# Nanobody variants against a mycobacterial anti-sigma factor antagonist

The target is an anti-sigma factor antagonist from Mycobacteriaceae.

Target sequence: MSTSRSGAMMNADNHGRDRRFRVIPRRDGDVVVLQVRGDLDALTAPTLGTHLDIALAGAPSVLIVDITDVEFLASAGISMLVETHRLTSRADISLRVVAEGPATSRPIRMMRIDEVIDLYATVDDAMAAQLP

Starting nanobody, numbered sequentially along the chain: EVQVVESGGGLVQPGGSLRLSCAASGFGSTFSKVLIGWYRQAPGNQHERVAIIFDTGITLYPDSVKGRFTISRDNAKNTGYLQMNSLKSEDTAVYYCATFLPGGGVDFYDYWGQGTQVTVSS

Structure prediction before any mutation:
Amino acid sequence: MSTSRSGAMMNADNHGRDRRFRVIPRRDGDVVVLQVRGDLDALTAPTLGTHLDIALAGAPSVLIVDITDVEFLASAGISMLVETHRLTSRADISLRVVAEGPATSRPIRMMRIDEVIDLYATVDDAMAAQLP
Amino acid sequence: EVQVVESGGGLVQPGGSLRLSCAASGFGSTFSKVLIGWYRQAPGNQHERVAIIFDTGITLYPDSVKGRFTISRDNAKNTGYLQMNSLKSEDTAVYYCATFLPGGGVDFYDYWGQGTQVTVSS
């Protein structure tokens, strides 16, 4: 029996961190937005990977990955964004990452990974950006 | 305390090779979770990212060194490496190793060495 907070409803009492990790996709024309919430780490990155695969199969012009609501960004999350950049570049898809704060944009900028990944402070900024 | 020390720099002819080492101490068992990066600065230029290796083994290079430089790590020795092949005069710079420890909550720790000079000259 797995650990559960909902003893009476066994399936509803998943680990709090795991239940709170979510990827919320939406499409606005030829733009796909993936809103990511919770901890983005080695346990949760495969879920984001599945959503990325689905989004890329649709061949959007722009893929926005919004990690503003990510509470903890581990190296597995950063490495997945790097790999996504490689995939989108080969497919002529504009990858835009929305990140603002000490848990997300700060580590990316300190490592100078923002030289590869286009960072935006808000989804509105990412939506308004033109192709370079 | 955490310390990062580079070694292996020197003078080399164009087309030659060098291997830089990045010895880290003070991380203990957490070194396996550390990201390692190499950065360089030539006189009159800005700081340039040269290579990153993630704890997962994924690597990142700019186009200027891709195919010529290889970053690697040996977690048992708390050491990172930069193998530099087919060196060109434009690779002349001070090379810095940096280590990054993500996952201390909202704090992100970076530790930098003092640099090692690489000079590519005939």
């Amino acid at each position: 029996m797995s650990t559960s907070r909902s003893g009476a409803m066994m399936n509803a009492d998943n680990h709090g961190r795991d239940r709170r990790f979510r990827v919320i996709p939406r499409r606005d024309g030829d733009v796909v937005v993936l809103q990511v919430r919770g901890d983005l780490d080695a346990l949760t990155a495969p879920t984001l990977g599945t959503h990325l695969d689905i989004a890329l199969a649709g061949a959007p012009s722009v893929l926005i990955v919004d990690i503003t609501d990510v509470e903890f960004l581990a190296s597995a999350g950063i490495s997945m964004l790097v790999e996504t950049h490689r995939l989108t570049s080969r497919a002529d898809i504009s990858l835009r990452v929305v990140a603002e704060g000490p848990a997300t944009s700060r580590p990316i900028r300190m490592m100078r990974i923002d030289e590869v990944i286009d960072l935006y402070a808000t989804v509105d900024d990412a939506m308004a950006a033109q192709l370079p | 305390e955490v310390q990062v020390v580079e070694s292996g720099g020197g003078l080399v002819q164009p087309g030659g090779s060098l291997r830089l080492s990045c010895a880290a101490s003070g991380f203990g068992s957490t070194f396996s979770k550390v990201l390692i990066g190499w950065y360089r600065q030539a006189p009159g230029n800005q700081h340039e990212r040269v290579a990153i290796i993630f704890d997962t083994g994924i690597t990142l290079y700019p186009d200027s060194v891709k195919g010529r430089f290889t970053i690697s790590r040996d977690n048992a020795k708390n050491t990172g490496y930069l193998q530099m092949n087919s060196l060109k005069s434009e690779d002349t710079a001070v090379y810095y190793c940096a280590t990054f420890l993500p996952g201390g909550g909202v704090d992100f720790y970076d530790y930098w060495g003092q640099g090692t000079q690489v000079t590519v000259s005939s």

All structures and binding outcomes described here are computed predictions, and none has been measured.

## Ile58 to Arg

The starting nanobody is our first reference. Its Ile58, in CDR2, rests against Ser79 on a target helix. With Arg in its place, the design ranks worse.

The model cannot place this variant with confidence, so there are no new contacts to read. A long, positive side chain may be unwelcome so near the target's Arg86.

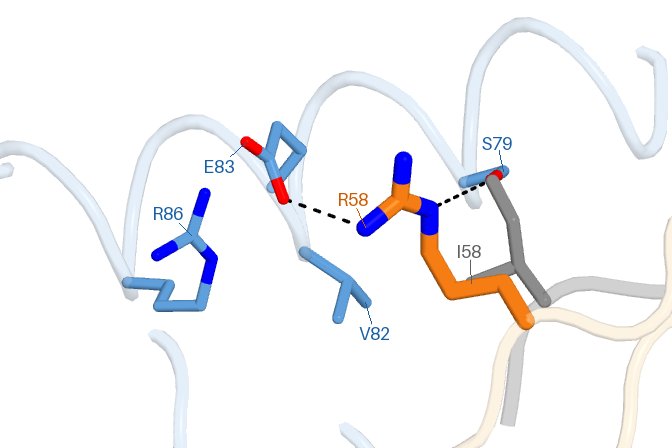
Ile58 to Arg, with the old side chain in gray, the new one in orange, and target Ser79, Val82, Glu83 and Arg86 in blue. Only one of the repeated predictions is pictured each time, with dashes for its possible hydrogen bonds; the text counts only contacts that most of the models share.

## Phe108 to Leu

In the binder's CDR3, Phe108 lies against target Pro107, Met110 and Met111, while its backbone hydrogen-bonds to Arg106. Substituting Leu reduces predicted binding.

No reliable pose emerges. Leu is still hydrophobic, but it probably covers this nonpolar stretch of helix less well than a flat ring does.

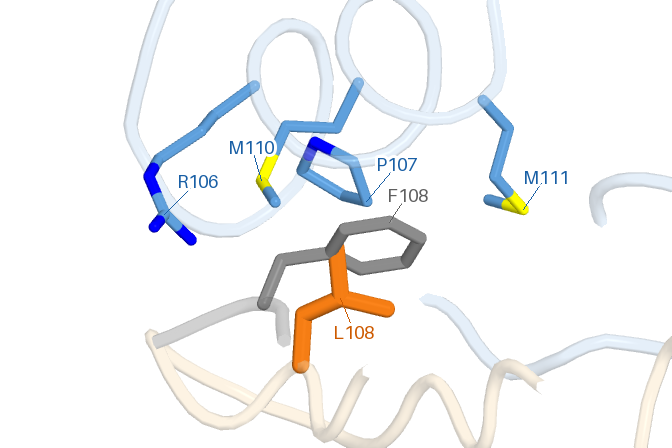
Phe108 to Leu, beside target Arg106, Pro107, Met110 and Met111.

## Asp107 to Trp

The neighboring CDR3 residue, Asp107, has no persistent contact with the target. When it becomes Trp, the design ranks far worse.

The complex is uncertain, and no lost contact explains the drop. Removing a negative charge near target Arg106 could matter, as could forcing a bulky ring into the loop.

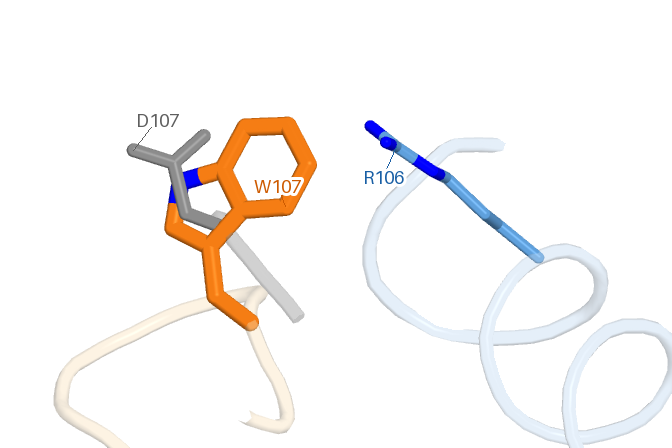
Asp107 to Trp, with target Arg106.

## Ile58 to Lys

This design puts Lys in place of the binder's Ile58, which touches target Ser79. Predicted binding is reduced, and Ile stays.

The binding geometry is unresolved. Lys and Arg both trade a compact hydrophobic group for a flexible positive one, and either the shape or the charge could be responsible.

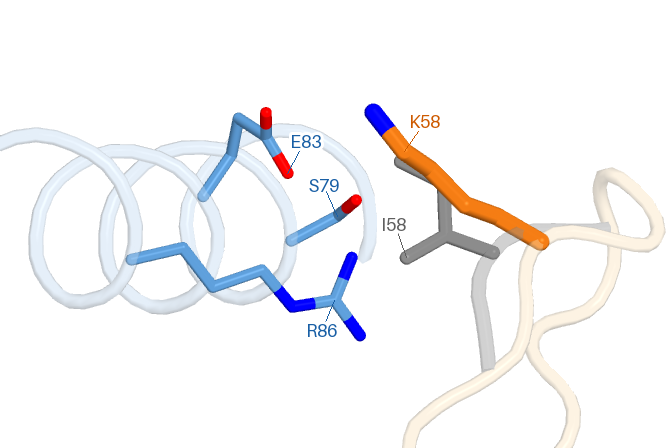
Ile58 to Lys, near target Ser79, Glu83 and Arg86.

## Phe54 to Leu

Phe54 in CDR2 sets its ring against Ser75, Ile78 and Ser79 of the target helix. Changing it to Leu sharply reduces predicted binding.

The model offers no dependable placement. Hydrophobicity alone seems insufficient here, perhaps because it takes the breadth of a ring to span adjacent helical turns.

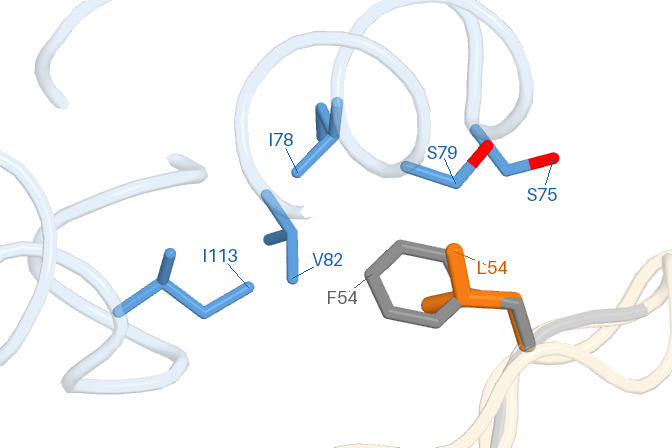
Phe54 to Leu, with the variant laid onto the reference pose beside target Ser75, Ile78, Ser79, Val82 and Ile113.

## Thr56 to Tyr

Here Tyr replaces Thr56, a CDR2 residue that only grazes target Ser79. The design ranks worse than the reference.

Without a trustworthy pose we can only infer the cause, but a large ring may not fit where the CDR2 turn approaches the helix.

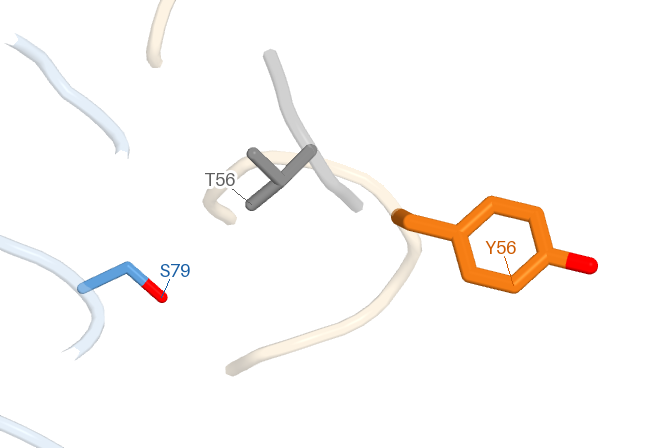
Thr56 to Tyr, next to target Ser79.

## Phe108 to Met

The binder's Phe108, whose ring meets target Pro107, Met110 and Met111, now becomes Met. Predicted binding is reduced.

The new contacts cannot be assigned with confidence. Met is more adaptable than Leu, yet neither stands in for Phe, which suggests that the rigid ring matters.

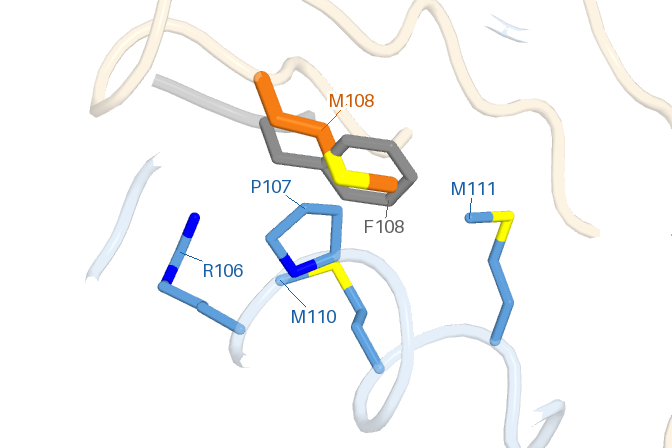
Phe108 to Met, with target Arg106, Pro107, Met110 and Met111.

## Gly103 to Phe

Gly103 in CDR3 brushes Phe72 in a target loop. With Phe at this position, the binder ranks worse.

One might imagine the two rings stacking, but the model settles on no clear arrangement. The loop may need glycine's backbone freedom, or may lack room for a side chain.

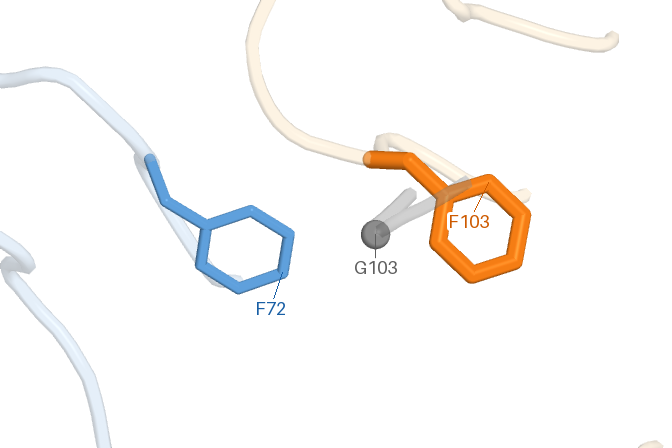
Gly103 to Phe, with the variant superimposed on the reference pose near target Phe72.

## Leu60 to Ala

Leu60, at the end of CDR2, nestles against target Val82 and Val116. Trimming it to Ala greatly reduces predicted binding.

The variant has no well-defined pose. Ala is probably too short to reach both valines, leaving their hydrophobic surface uncovered.

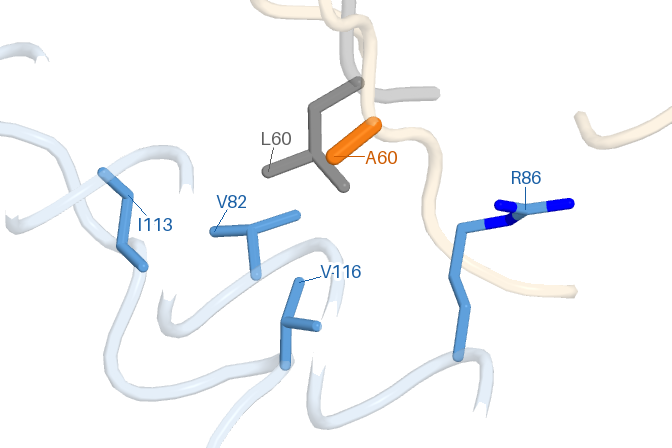
Leu60 to Ala, among target Val82, Arg86, Ile113 and Val116.

## Asp110 to Glu

Asp110 in CDR3 leans on the target's Met110. Lengthening it to Glu leaves predicted binding essentially unchanged, so the starting nanobody remains the reference.

Glu makes only glancing contact with target Ser4 and Met110. The charge is conserved, and the extra methylene appears to add nothing useful.

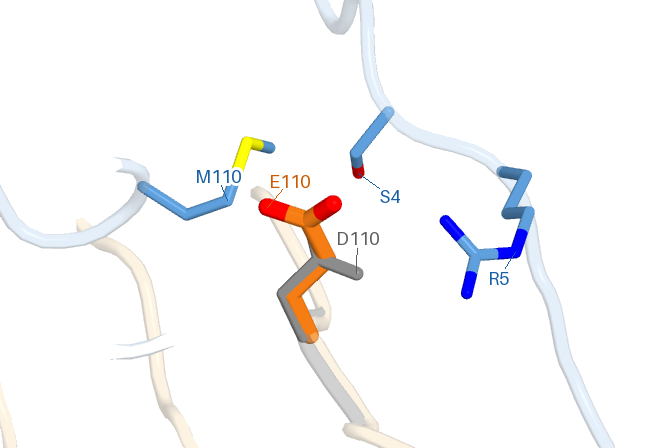
Asp110 to Glu, with the old binder laid onto the new pose beside target Ser4, Arg5 and Met110.

## Tyr109 to Thr

Tyr109 in CDR3 makes no consistent contact with the target. With Thr there, predicted binding is improved, and this design becomes the reference.

Thr makes no steady contact either, and the gains appear elsewhere. The binder's Phe54 now reaches target Ile113, and its Gly105 forms a backbone-to-backbone hydrogen bond with target Leu73. The effect is presumably indirect, with a smaller, β-branched residue letting CDR3 settle differently.

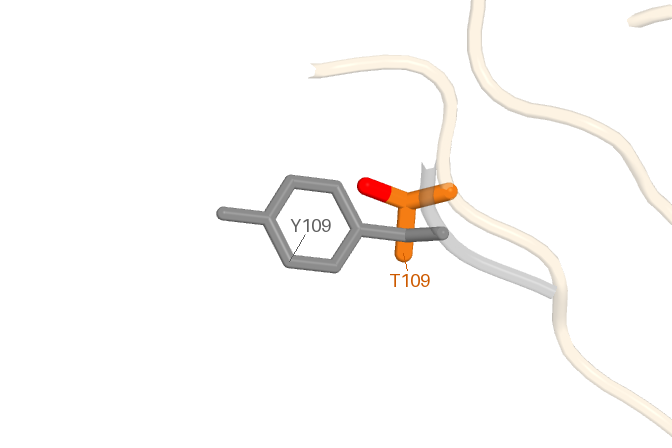
Tyr109 to Thr, with no target residue close enough to be drawn.

## Phe108 to Ile

With Thr109 carried forward, Ile replaces the binder's Phe108, which in the starting complex covers target Pro107, Met110 and Met111. This design ranks far worse than the new reference.

No convincing pose is found. Like Leu and Met, Ile lacks the ring, and its branching next to the backbone may also constrain the loop.

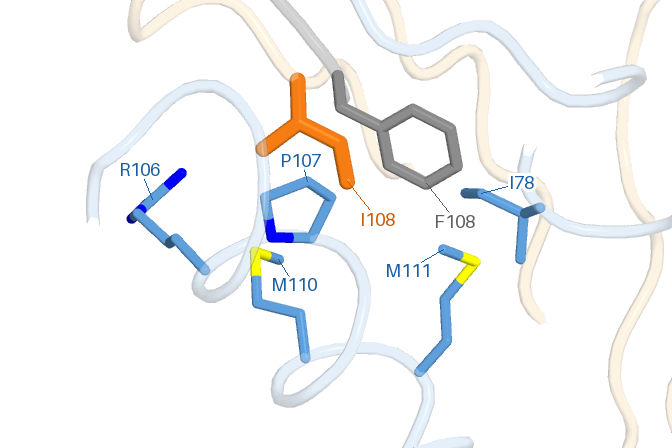
Phe108 to Ile, alongside target Ile78, Arg106, Pro107, Met110 and Met111.

## Phe100 to Leu

Phe100, near the base of CDR3, contacts target Met111. Substituting Leu greatly improves predicted binding, and the design, carrying both Leu100 and Thr109, becomes the reference.

Leu keeps the Met111 contact and adds target Pro107, and the pose shifts. The binder's Asp55 now presses against target Ser75, hydrogen-bonds to it through its own backbone, and also bonds to the backbone of Ala76. In exchange, binder Leu35 leaves target Ser75, binder Ile52 leaves target Met111, and the bond between Gly105 and target Leu73 disappears. The smaller side chain plausibly lets the nanobody reseat itself, with CDR2 better matched to the start of the helix.

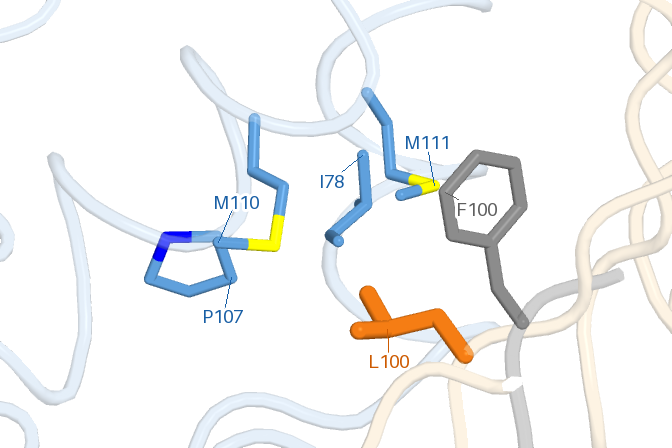
Phe100 to Leu, facing target Ile78, Pro107, Met110 and Met111.

## Phe108 to Tyr

In the shifted pose, the binder's Phe108 rests on target Pro107. Tyr keeps the ring and adds a hydroxyl. The design ranks worse, so Phe is retained.

Tyr still touches Pro107 and hydrogen-bonds to the backbone of target Leu73, but binder Leu60 loses contact with target Ile113. The new bond may not repay the cost of desolvating the hydroxyl and loosening the packing elsewhere.

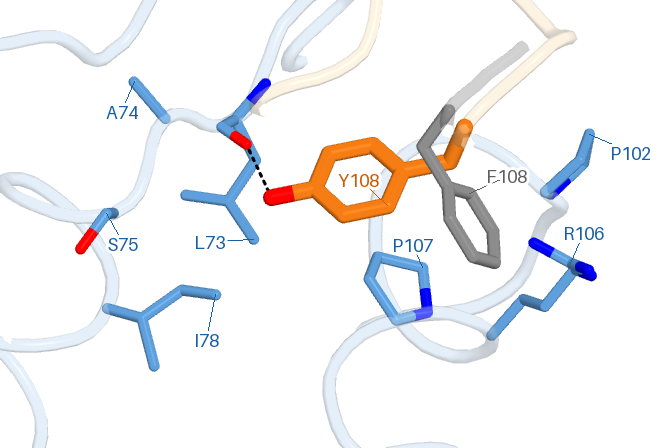
Phe108 to Tyr, amid target Leu73, Ala74, Ser75, Ile78, Pro102, Arg106 and Pro107.

## Thr56 to Asn

In the current reference, Thr56 of CDR2 fits against target Ala76 and Ser79 and hydrogen-bonds to Ser79. Exchanging it for Asn strongly reduces predicted binding, and the reference stands.

Asn preserves the hydrogen bond but loses the packing. The pose moves, separating binder Asp55 from its packing on target Ala76, and binder Leu60 from target Ile113. Together with the Tyr result, this suggests that Thr's compact shape and methyl group matter beyond its hydrogen bond.

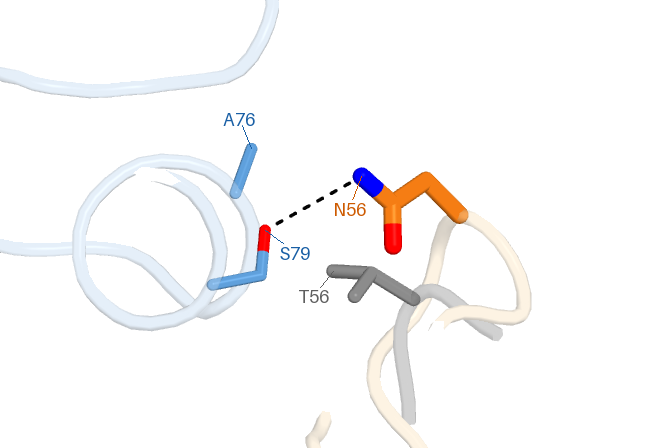
Thr56 to Asn, beside target Ala76 and Ser79.

## The best design and what this target wants

The best design combines Tyr109 to Thr with Phe100 to Leu. It ranks far better than the start, and its interface is predicted with confidence.

Its sequence: EVQVVESGGGLVQPGGSLRLSCAASGFGSTFSKVLIGWYRQAPGNQHERVAIIFDTGITLYPDSVKGRFTISRDNAKNTGYLQMNSLKSEDTAVYYCATLLPGGGVDFTDYWGQGTQVTVSS

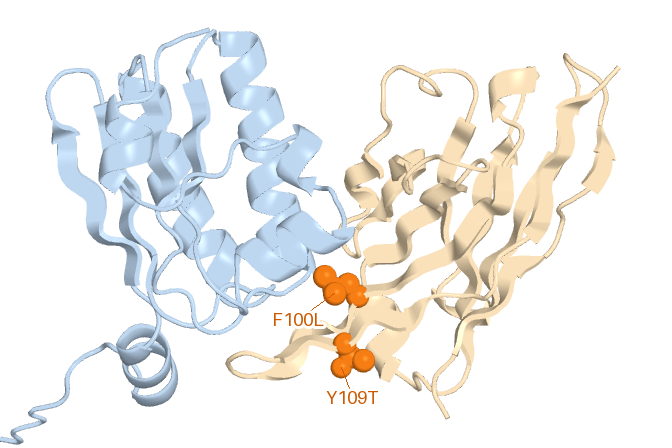
The whole final complex, with the target in pale blue, the binder in pale orange, and the side chains that differ from the start as orange spheres.

The predictions favor a binder that covers two neighboring hydrophobic patches with closely fitted side chains. On target Ile78, Val82, Ile113 and Val116, they favor the ring of binder Phe54 and the reach of Leu60. Around target Pro107 and Met111, they prefer Leu to Phe at binder position 100, but Phe to every alternative tried at 108. Thr is preferred to Tyr at binder position 109, even without direct contact.

Polar contacts border these patches. Binder Asp55 and a compact Thr56 engage target Ser75, Ala76 and Ser79, while the backbone of binder Thr59 bonds to target Arg86. Framework residues Tyr39, His47 and Arg49 meet target Met111, Arg112 and Glu115, although no substitution tests their importance.

The predictions disfavor positive side chains at binder position 58, large aromatics at 56, 103 and 107, and smaller side chains at 54 and 60. They also disfavor keeping or adding a hydrogen bond at the expense of packing, as with Asn56 and Tyr108.